# Fitting a minibinder to nucleoid-associated protein CL917_10340

How can a small protein grip a surface where flexible methionines and leucines lie among polar glutamines, beside a loop rich in glycine and proline? That is the problem posed by this site on nucleoid-associated protein CL917_10340 from Myxococcia.

The target sequence, possibly one domain of the protein: MSSPDLGKMLEQAQRMQERMASLQEELALRRYEATSGGGMASAVVTGQLRVLELRIEPGLIQDGDAAMIQDLAAAAVNAALEKAQQGVQNELAQLQQSMGLPGVPGMGGGGR

The starting binder, 63 residues with three helices: SDDEPPSEEDVLALFFDYLVRRLFGGRVSRYLEELERAARGLPRRTVEAFERLVRAFEEAQRR

Predicted complex (target, then binder):
């Protein structure tokens, strides 16, 4: 591959990096929320998989069942993380499609 | 075949995978495994063109 071809591809690579960095910034601000126990526990996480908030209903705390509190908190956090991971993968797939790239290299060859 | 000119689309798709690994890493590990599996079937010249692109990109980033 000659230098002119590499230069063109480098420009496209830099544009791709800019769009992906922008997506990463957007995901850091995005919130994913899930609940457990019918709403007795809830969690909020970011698209960078950081836990921002965990809420436990006061009534659950007043009951004093530490095992239930711990189980419901873990369930809410894990459910929120699952949503965030799916959201990140969905956004990456959409970005890849918007740039006209095959979803799996070599599978679609020069098709699209 | 391995001697065909590199496909620009495939090179850029490999570069997309490289950026995902660099920026998102473990948050998308299953997605990355699928991309890696597909990459093993790509022609040698395409992989070589991708490697040259990565080196040029990293050089251009200047610390």
């Amino acid at each position: 591959m000659s230098s002119p071809d590499l230069g063109k591809m480098l420009e496209q690579a830099q544009r791709m990096q800019e769009r992906m960095a922008s997506l990463q910034e957007e995901l850091a601000l995005r919130r994913y929320e899930a609940t457990s126990g019918g709403g007795m526990a809830s969690a909020v996480v970011t698209g960078q998989l950081r836990v921002l908030e965990l809420r436990i209903e006061p009534g659950l705390i007043q009951d004093g069942d530490a095992a239930m509190i711990q189980d419901l908190a873990a369930a809410a956090v894990n459910a929120a993380l699952e949503k965030a991971q799916q959201g990140v993968q969905n956004e990456l797939a959409q970005l890849q499609q918007s740039m006209g790239l095959p979803g799996v290299p070599g599978m679609g060859g020069g098709g699209r | 075949s391995d001697d065909e000119p590199p496909s620009e689309e495939d090179v850029l798709a490999l570069f997309f995978d490289y950026l995902v690994r660099r920026l998102f890493g473990g948050r998308v590990s299953r997605y990355l495994e699928e991309l890696e599996r597909a990459a093993r079937g790509l022609p040698r010249r395409t992989v070589e063109a991708f490697e040259r692109l990565v080196r040029a990109f990293e050089e251009a980033q200047r610390r």

All structures and outcomes here are computed predictions, not laboratory measurements. Each round changes the running best, which at first is the starting design.

## R27N

Binder Arg27, in a loop, rests against target Leu49. Does R27N leave predicted binding unchanged?

Yes, essentially. Asn27 still meets Leu49, which suggests that this contact needs neither arginine's length nor its charge. The change is not kept.

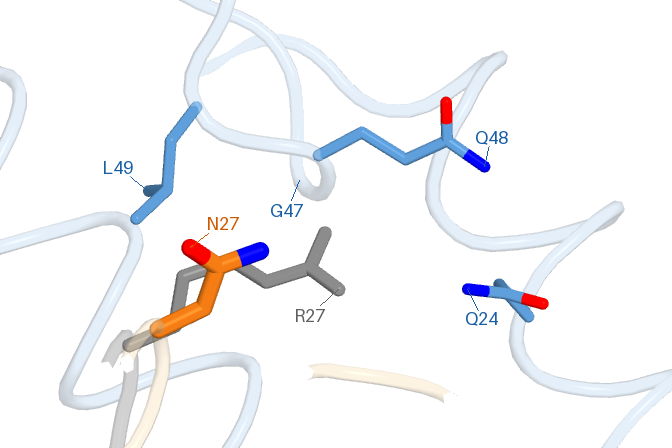
R27N near target Gln48 and Leu49, with the old side chain gray, the new one orange and target residues blue. Only one of the repeated predictions is pictured each time, with dashes for its possible hydrogen bonds; the description keeps to bonds found in a majority of the models.

## L23S and F24E

In binder helix 1, Leu23 touches target Met20 and makes a backbone hydrogen bond to Gln24. Binder Phe24 sits among target Met20, Gln24, Leu27, Val88 and Leu92. Which better describes the L23S/F24E variant, stronger or weaker than the running best?

Far weaker, by prediction, and it is dropped. No reliable bound arrangement emerges. Stripping away nonpolar surface while pushing a charge into a greasy patch probably explains this, though neither change is tested alone.

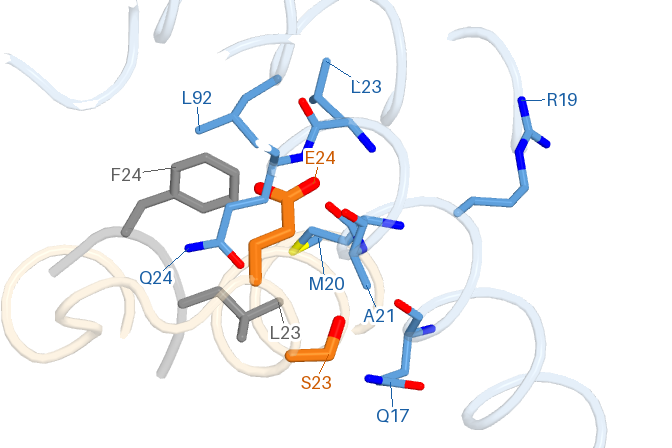
L23S and F24E laid onto the earlier design's pose, near target Met20, Gln24 and Leu92.

## F57Y

Binder Phe57, in helix 3, lies along target Leu10, Ala13, Gln14 and Gln17. With F57Y made, would you call the result stronger or weaker?

Neither: predicted binding is comparable, so Phe57 stays. Tyr57 keeps all those contacts except Ala13, and binder Leu35 reaches target Val104. This partly polar patch seems to tolerate a hydroxyl without rewarding it.

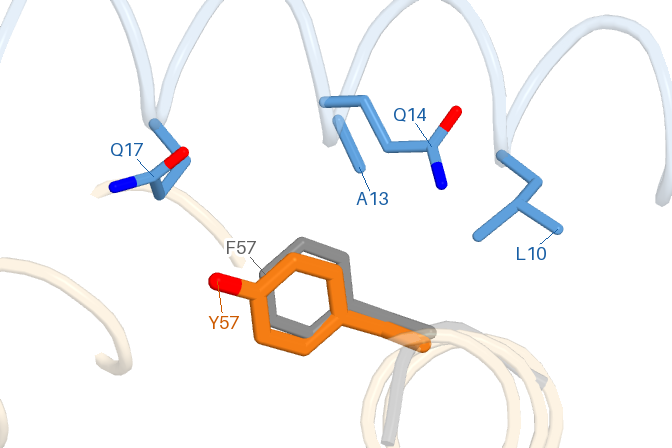
F57Y beside target Leu10, Ala13, Gln14 and Gln17.

## F15P and F16Q

In binder helix 1, Phe15 touches target Ala13, while Phe16 reaches target Met16, Met20, Leu92, Leu95, Gln96 and Leu101. Do F15P and F16Q make a better or a worse binder?

A much worse one is predicted, with no dependable placement on the target, and the pair is discarded. Proline may disrupt the helix, and glutamine is probably a poor substitute for a ring in such nonpolar surroundings.

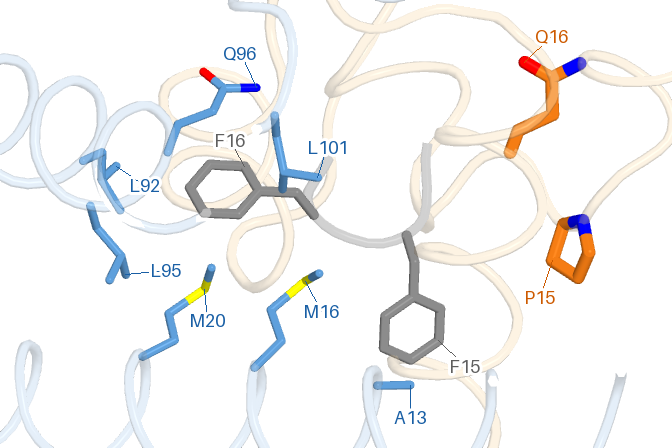
F15P and F16Q laid onto the earlier design's pose, near target Ala13, Met16 and Leu92.

## E9L and A49V

Binder Glu9, in helix 1, lies against target Pro102, and binder Ala49, in helix 3, grazes target Met1. How does E9L with A49V compare with the running best?

It is expected to match it, and is not kept. Val49 meets target Pro4 and Met9, while Leu9 only brushes target Gly100, Leu101 and Pro102. The gain and loss may cancel, or both may matter little.

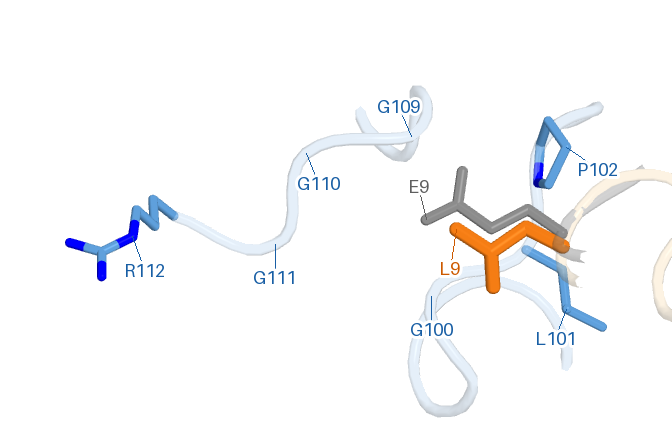
E9L near target Gly100, Leu101 and Pro102.

## A38F

Binder Ala38, in helix 2, has no lasting contact with the target. Is binding enhanced by A38F?

Yes, predicted binding improves, and A38F joins the running best. Phe38 lies against target Pro102 and Gly103, while binder Tyr31, Glu34 and Leu35 all gain contact with target Pro105. Aromatic rings stack well on proline, so the new ring plausibly helps this loop settle along helix 2.

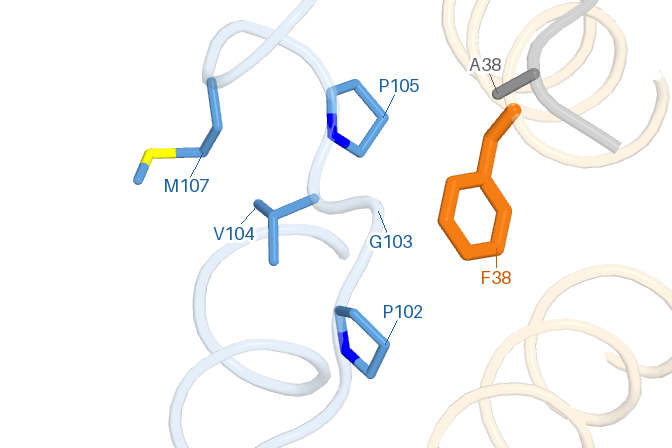
A38F beside target Pro102, Gly103 and Pro105.

## L19F and V20F

In binder helix 1, Leu19 touches target Met16, Gln17 and Met20, and Val20 touches target Met20 and Leu92. Do L19F and V20F leave binding unchanged?

No, predicted binding falls sharply, and both are dropped. Phe19 keeps the same partners, but Phe20 loses Met20. Binder Val28 also loses target Leu92, and binder Tyr31 loses target Ala93 and a backbone hydrogen bond to Gln89. Despite new contacts with the target loop, the rings probably crowd an already snug interface.

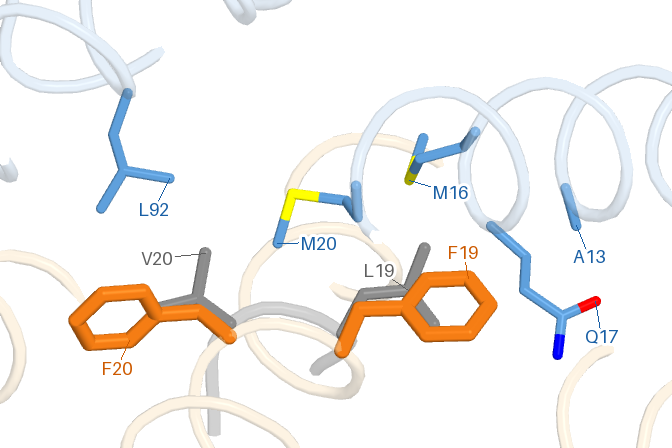
L19F and V20F near target Met16, Gln17, Met20 and Leu92.

## F15L and F16Y

Binder Phe15 still touches target Ala13, and the target pocket around binder Phe16 now includes Met99. Is the F15L/F16Y variant better described as stronger or weaker?

Weaker, by prediction, so it is set aside. Leu15 adds target Met16, while Tyr16 keeps most of the pocket and hydrogen-bonds to the backbone of target Leu92 and Gln96. Those bonds may not repay the cost of burying a hydroxyl, although losing the Phe15 ring could also be responsible.

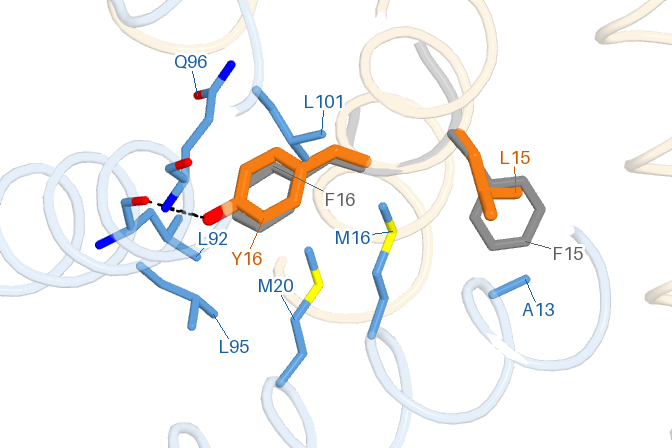
F15L and F16Y near target Ala13, Met16, Leu92 and Gln96.

## L12F and S29P

Binder Leu12, in helix 1, contacts target Met9, Gln12 and Met16. Binder Ser29, at the start of helix 2, has no steady partner. Would you call the result of L12F and S29P stronger or weaker?

Far stronger in the prediction, and both join A38F in the running best. Phe12 keeps the same partners, and Pro29 skims target Gln85 and Gln89. Binder Arg27 gains a backbone hydrogen bond to Gln85, while binder Glu8 loses target Met9. The ring may fill its space better, and proline may stiffen the start of the helix, but their contributions cannot be separated.

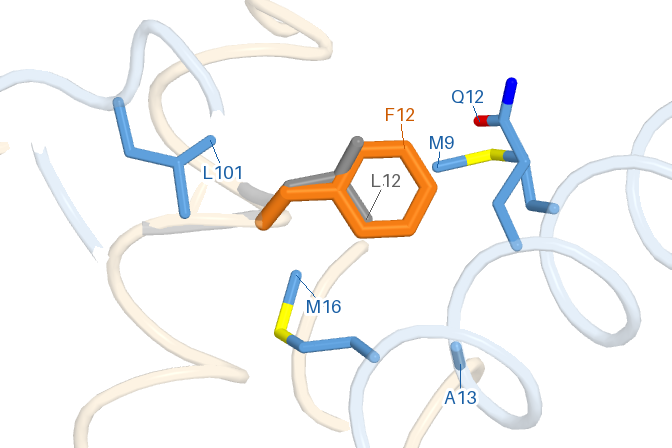
L12F beside target Met9, Gln12 and Met16.

## F15I and L23A

Binder Phe15 meets target Ala13, and binder Leu23 meets target Met20 and hydrogen-bonds to Gln24. Do F15I and L23A turn this into a better or a worse binder?

A worse one, as modelled, and neither is kept. Ile15 shifts to target Met16, and Ala23 keeps the backbone bond but loses Met20. Binder Leu19 also loses Met20, and binder Leu53 loses Ala13. The smaller side chains likely leave this target helix less well covered.

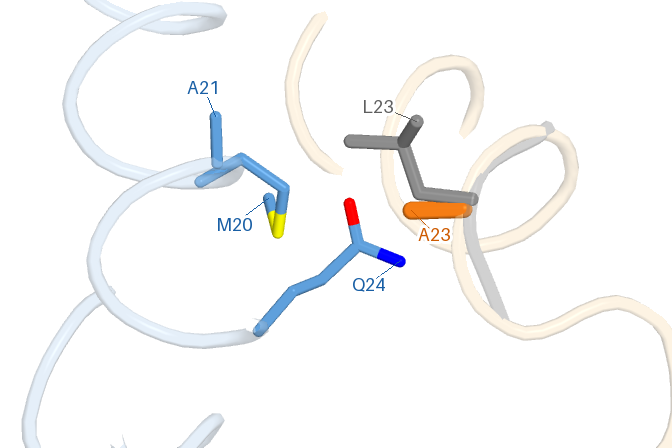
L23A near target Met20, Ala21 and Gln24.

## L53Q and F57W

In binder helix 3, Leu53 touches target Met9 and Ala13, and Phe57 touches target Leu10, Gln14 and Gln17. How does L53Q with F57W fare against the running best?

It is expected to fall far short, and is discarded. Gln53 retains only Met9, while Trp57 trades Gln14 for Ala13. A polar amide on a nonpolar patch, an oversized ring, or both may spoil the fit.

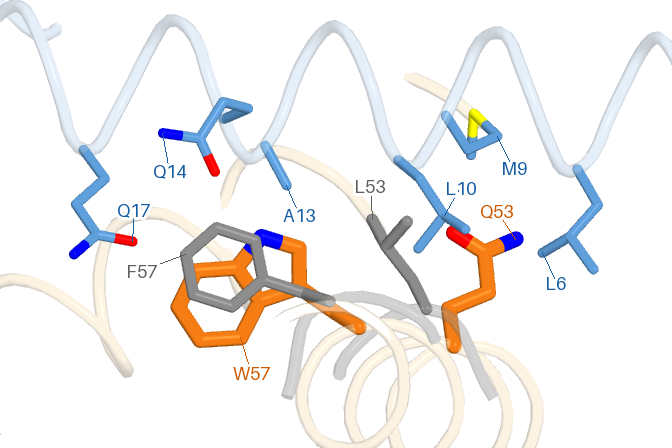
L53Q and F57W near target Met9, Leu10, Ala13 and Gln17.

## E59A

Binder Glu59, in helix 3, makes no consistent contact with the target. Does E59A enhance binding?

No, predicted binding is essentially unaltered, and Glu59 stays. Ala59 finds no partner either, so this position probably lies outside the interface.

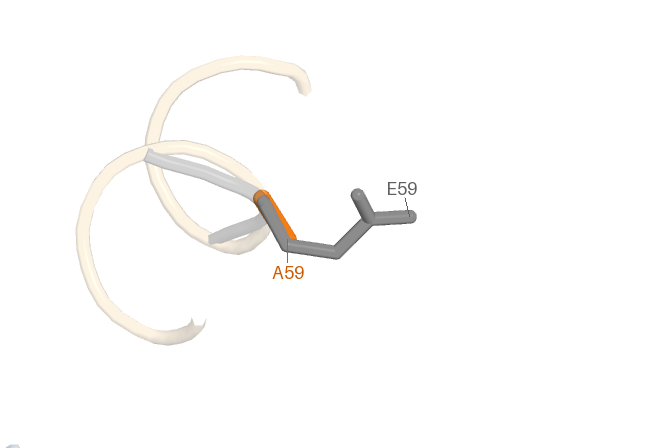
E59A, with no target residue close enough to be drawn.

## V28P and Y31R

Binder Val28, in the loop, touches target Val88, Gln89 and Leu92. Binder Tyr31, in helix 2, contacts target Gln89, Leu92, Ala93 and Pro105, and hydrogen-bonds to Gln96 and the Leu92 backbone. Do V28P and Y31R leave binding unchanged?

No, computed binding goes down, and the pair is dropped. Neither new residue holds onto the target. Binder Arg27 loses its bond to target Gln85, and binder Phe38 loses target Pro102 and Gly103. The original pair seems to seat this whole stretch of the binder.

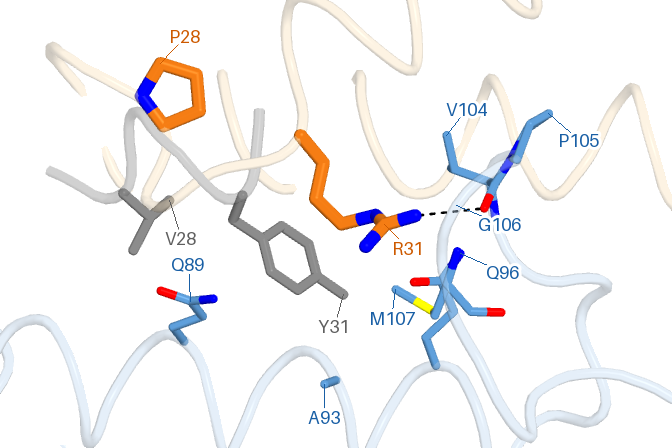
V28P and Y31R near target Gln89, Ala93, Gln96 and Pro105.

## L53W

Binder Leu53 sits against target Met9 and Ala13. Which better describes the L53W variant, stronger or weaker?

Weaker, by prediction, so leucine stays. Trp53 keeps both partners and adds target Leu6. Elsewhere in the binder, Phe15 gains target Met16, Arg22 hydrogen-bonds to target Gln17, and Phe16 loses target Met99. These contacts, mostly gains, do not readily explain the decline.

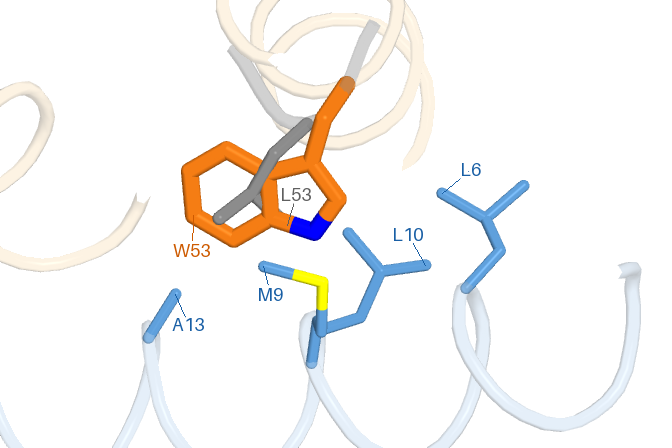
L53W beside target Leu6, Met9, Leu10 and Ala13.

## F15M and V20L

Binder Phe15 touches target Ala13, and binder Val20 bridges target Met20 and Leu92. With F15M and V20L made, would you expect a stronger or weaker binder?

The prediction is much weaker, and both are dropped. Met15 keeps Ala13, but Leu20 loses Met20. Binder Tyr31 loses target Ala93, Pro105 and its bond to the Leu92 backbone. The echo of V20F suggests that extra bulk at binder position 20 disturbs neighboring contacts, although neither substitution is tested alone.

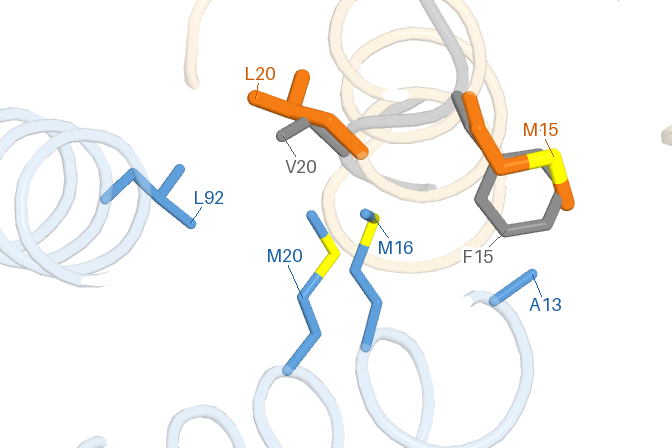
F15M and V20L near target Ala13, Met16, Met20 and Leu92.

## R27Y and Y31W

Binder Arg27 touches target Leu49 and bonds to Gln85. Binder Tyr31 lies between the target's helix and Pro105, hydrogen-bonding to Leu92 and Gln96. Do R27Y and Y31W make the binder better or worse?

Worse, as computed, and neither is kept. Tyr27 preserves its contacts and adds target Gln48 and Val88. Trp31 touches target Leu92, Ala93, Gln96, Val104 and Met107 but makes neither hydrogen bond. Since position 27 tolerates asparagine, losing Tyr31 is the likelier cause, though unproven.

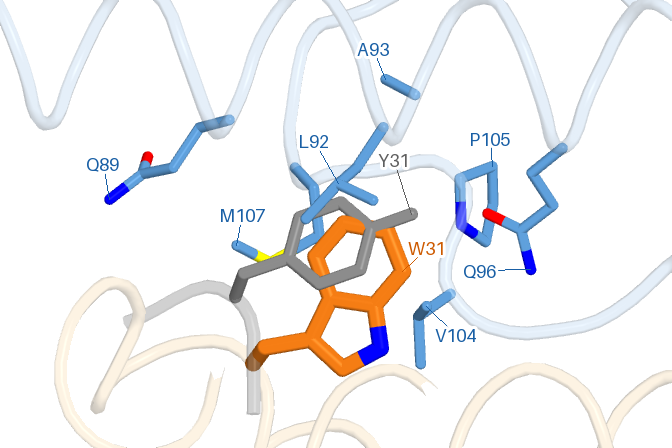
Y31W near target Leu92, Ala93, Gln96 and Val104.

## What this target wants from a binder

The overall best carries L12F, S29P and A38F, and is predicted to bind far better than the start: SDDEPPSEEDVFALFFDYLVRRLFGGRVPRYLEELERFARGLPRRTVEAFERLVRAFEEAQRR

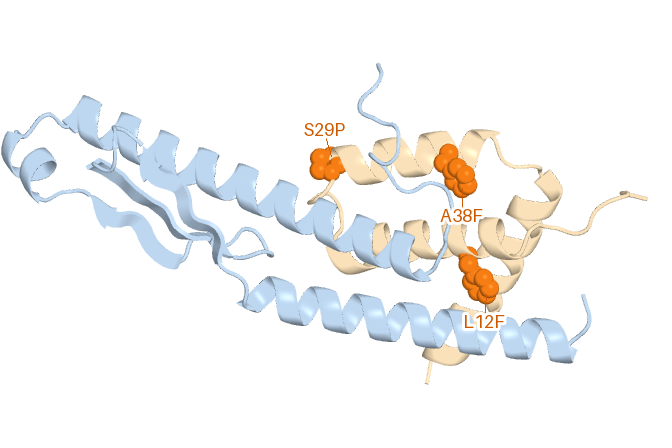
The final complex, with the target pale blue, the binder pale orange, and the side chains of L12F, S29P and A38F as orange spheres.

The predictions favor a nonpolar face on binder helix 1. Phe16 and Phe24 span the target's helices, supported by Phe15, Leu19, Leu23 and a compact Val20. Further along the binder, they favor Val28, a hydrogen-bonding Tyr31 and an aromatic Phe38 against the target's proline-rich loop. Phe12 and Pro29 are favored as a pair. On helix 3, leucine suits position 53, and either phenylalanine or tyrosine suits 57.

They argue against polar or charged residues in the nonpolar center, proline within helix 1, smaller residues at binder positions 15 and 23, and extra bulk at 20, 31 or 53. Much of that evidence comes from paired changes, so the blame on any one position is tentative.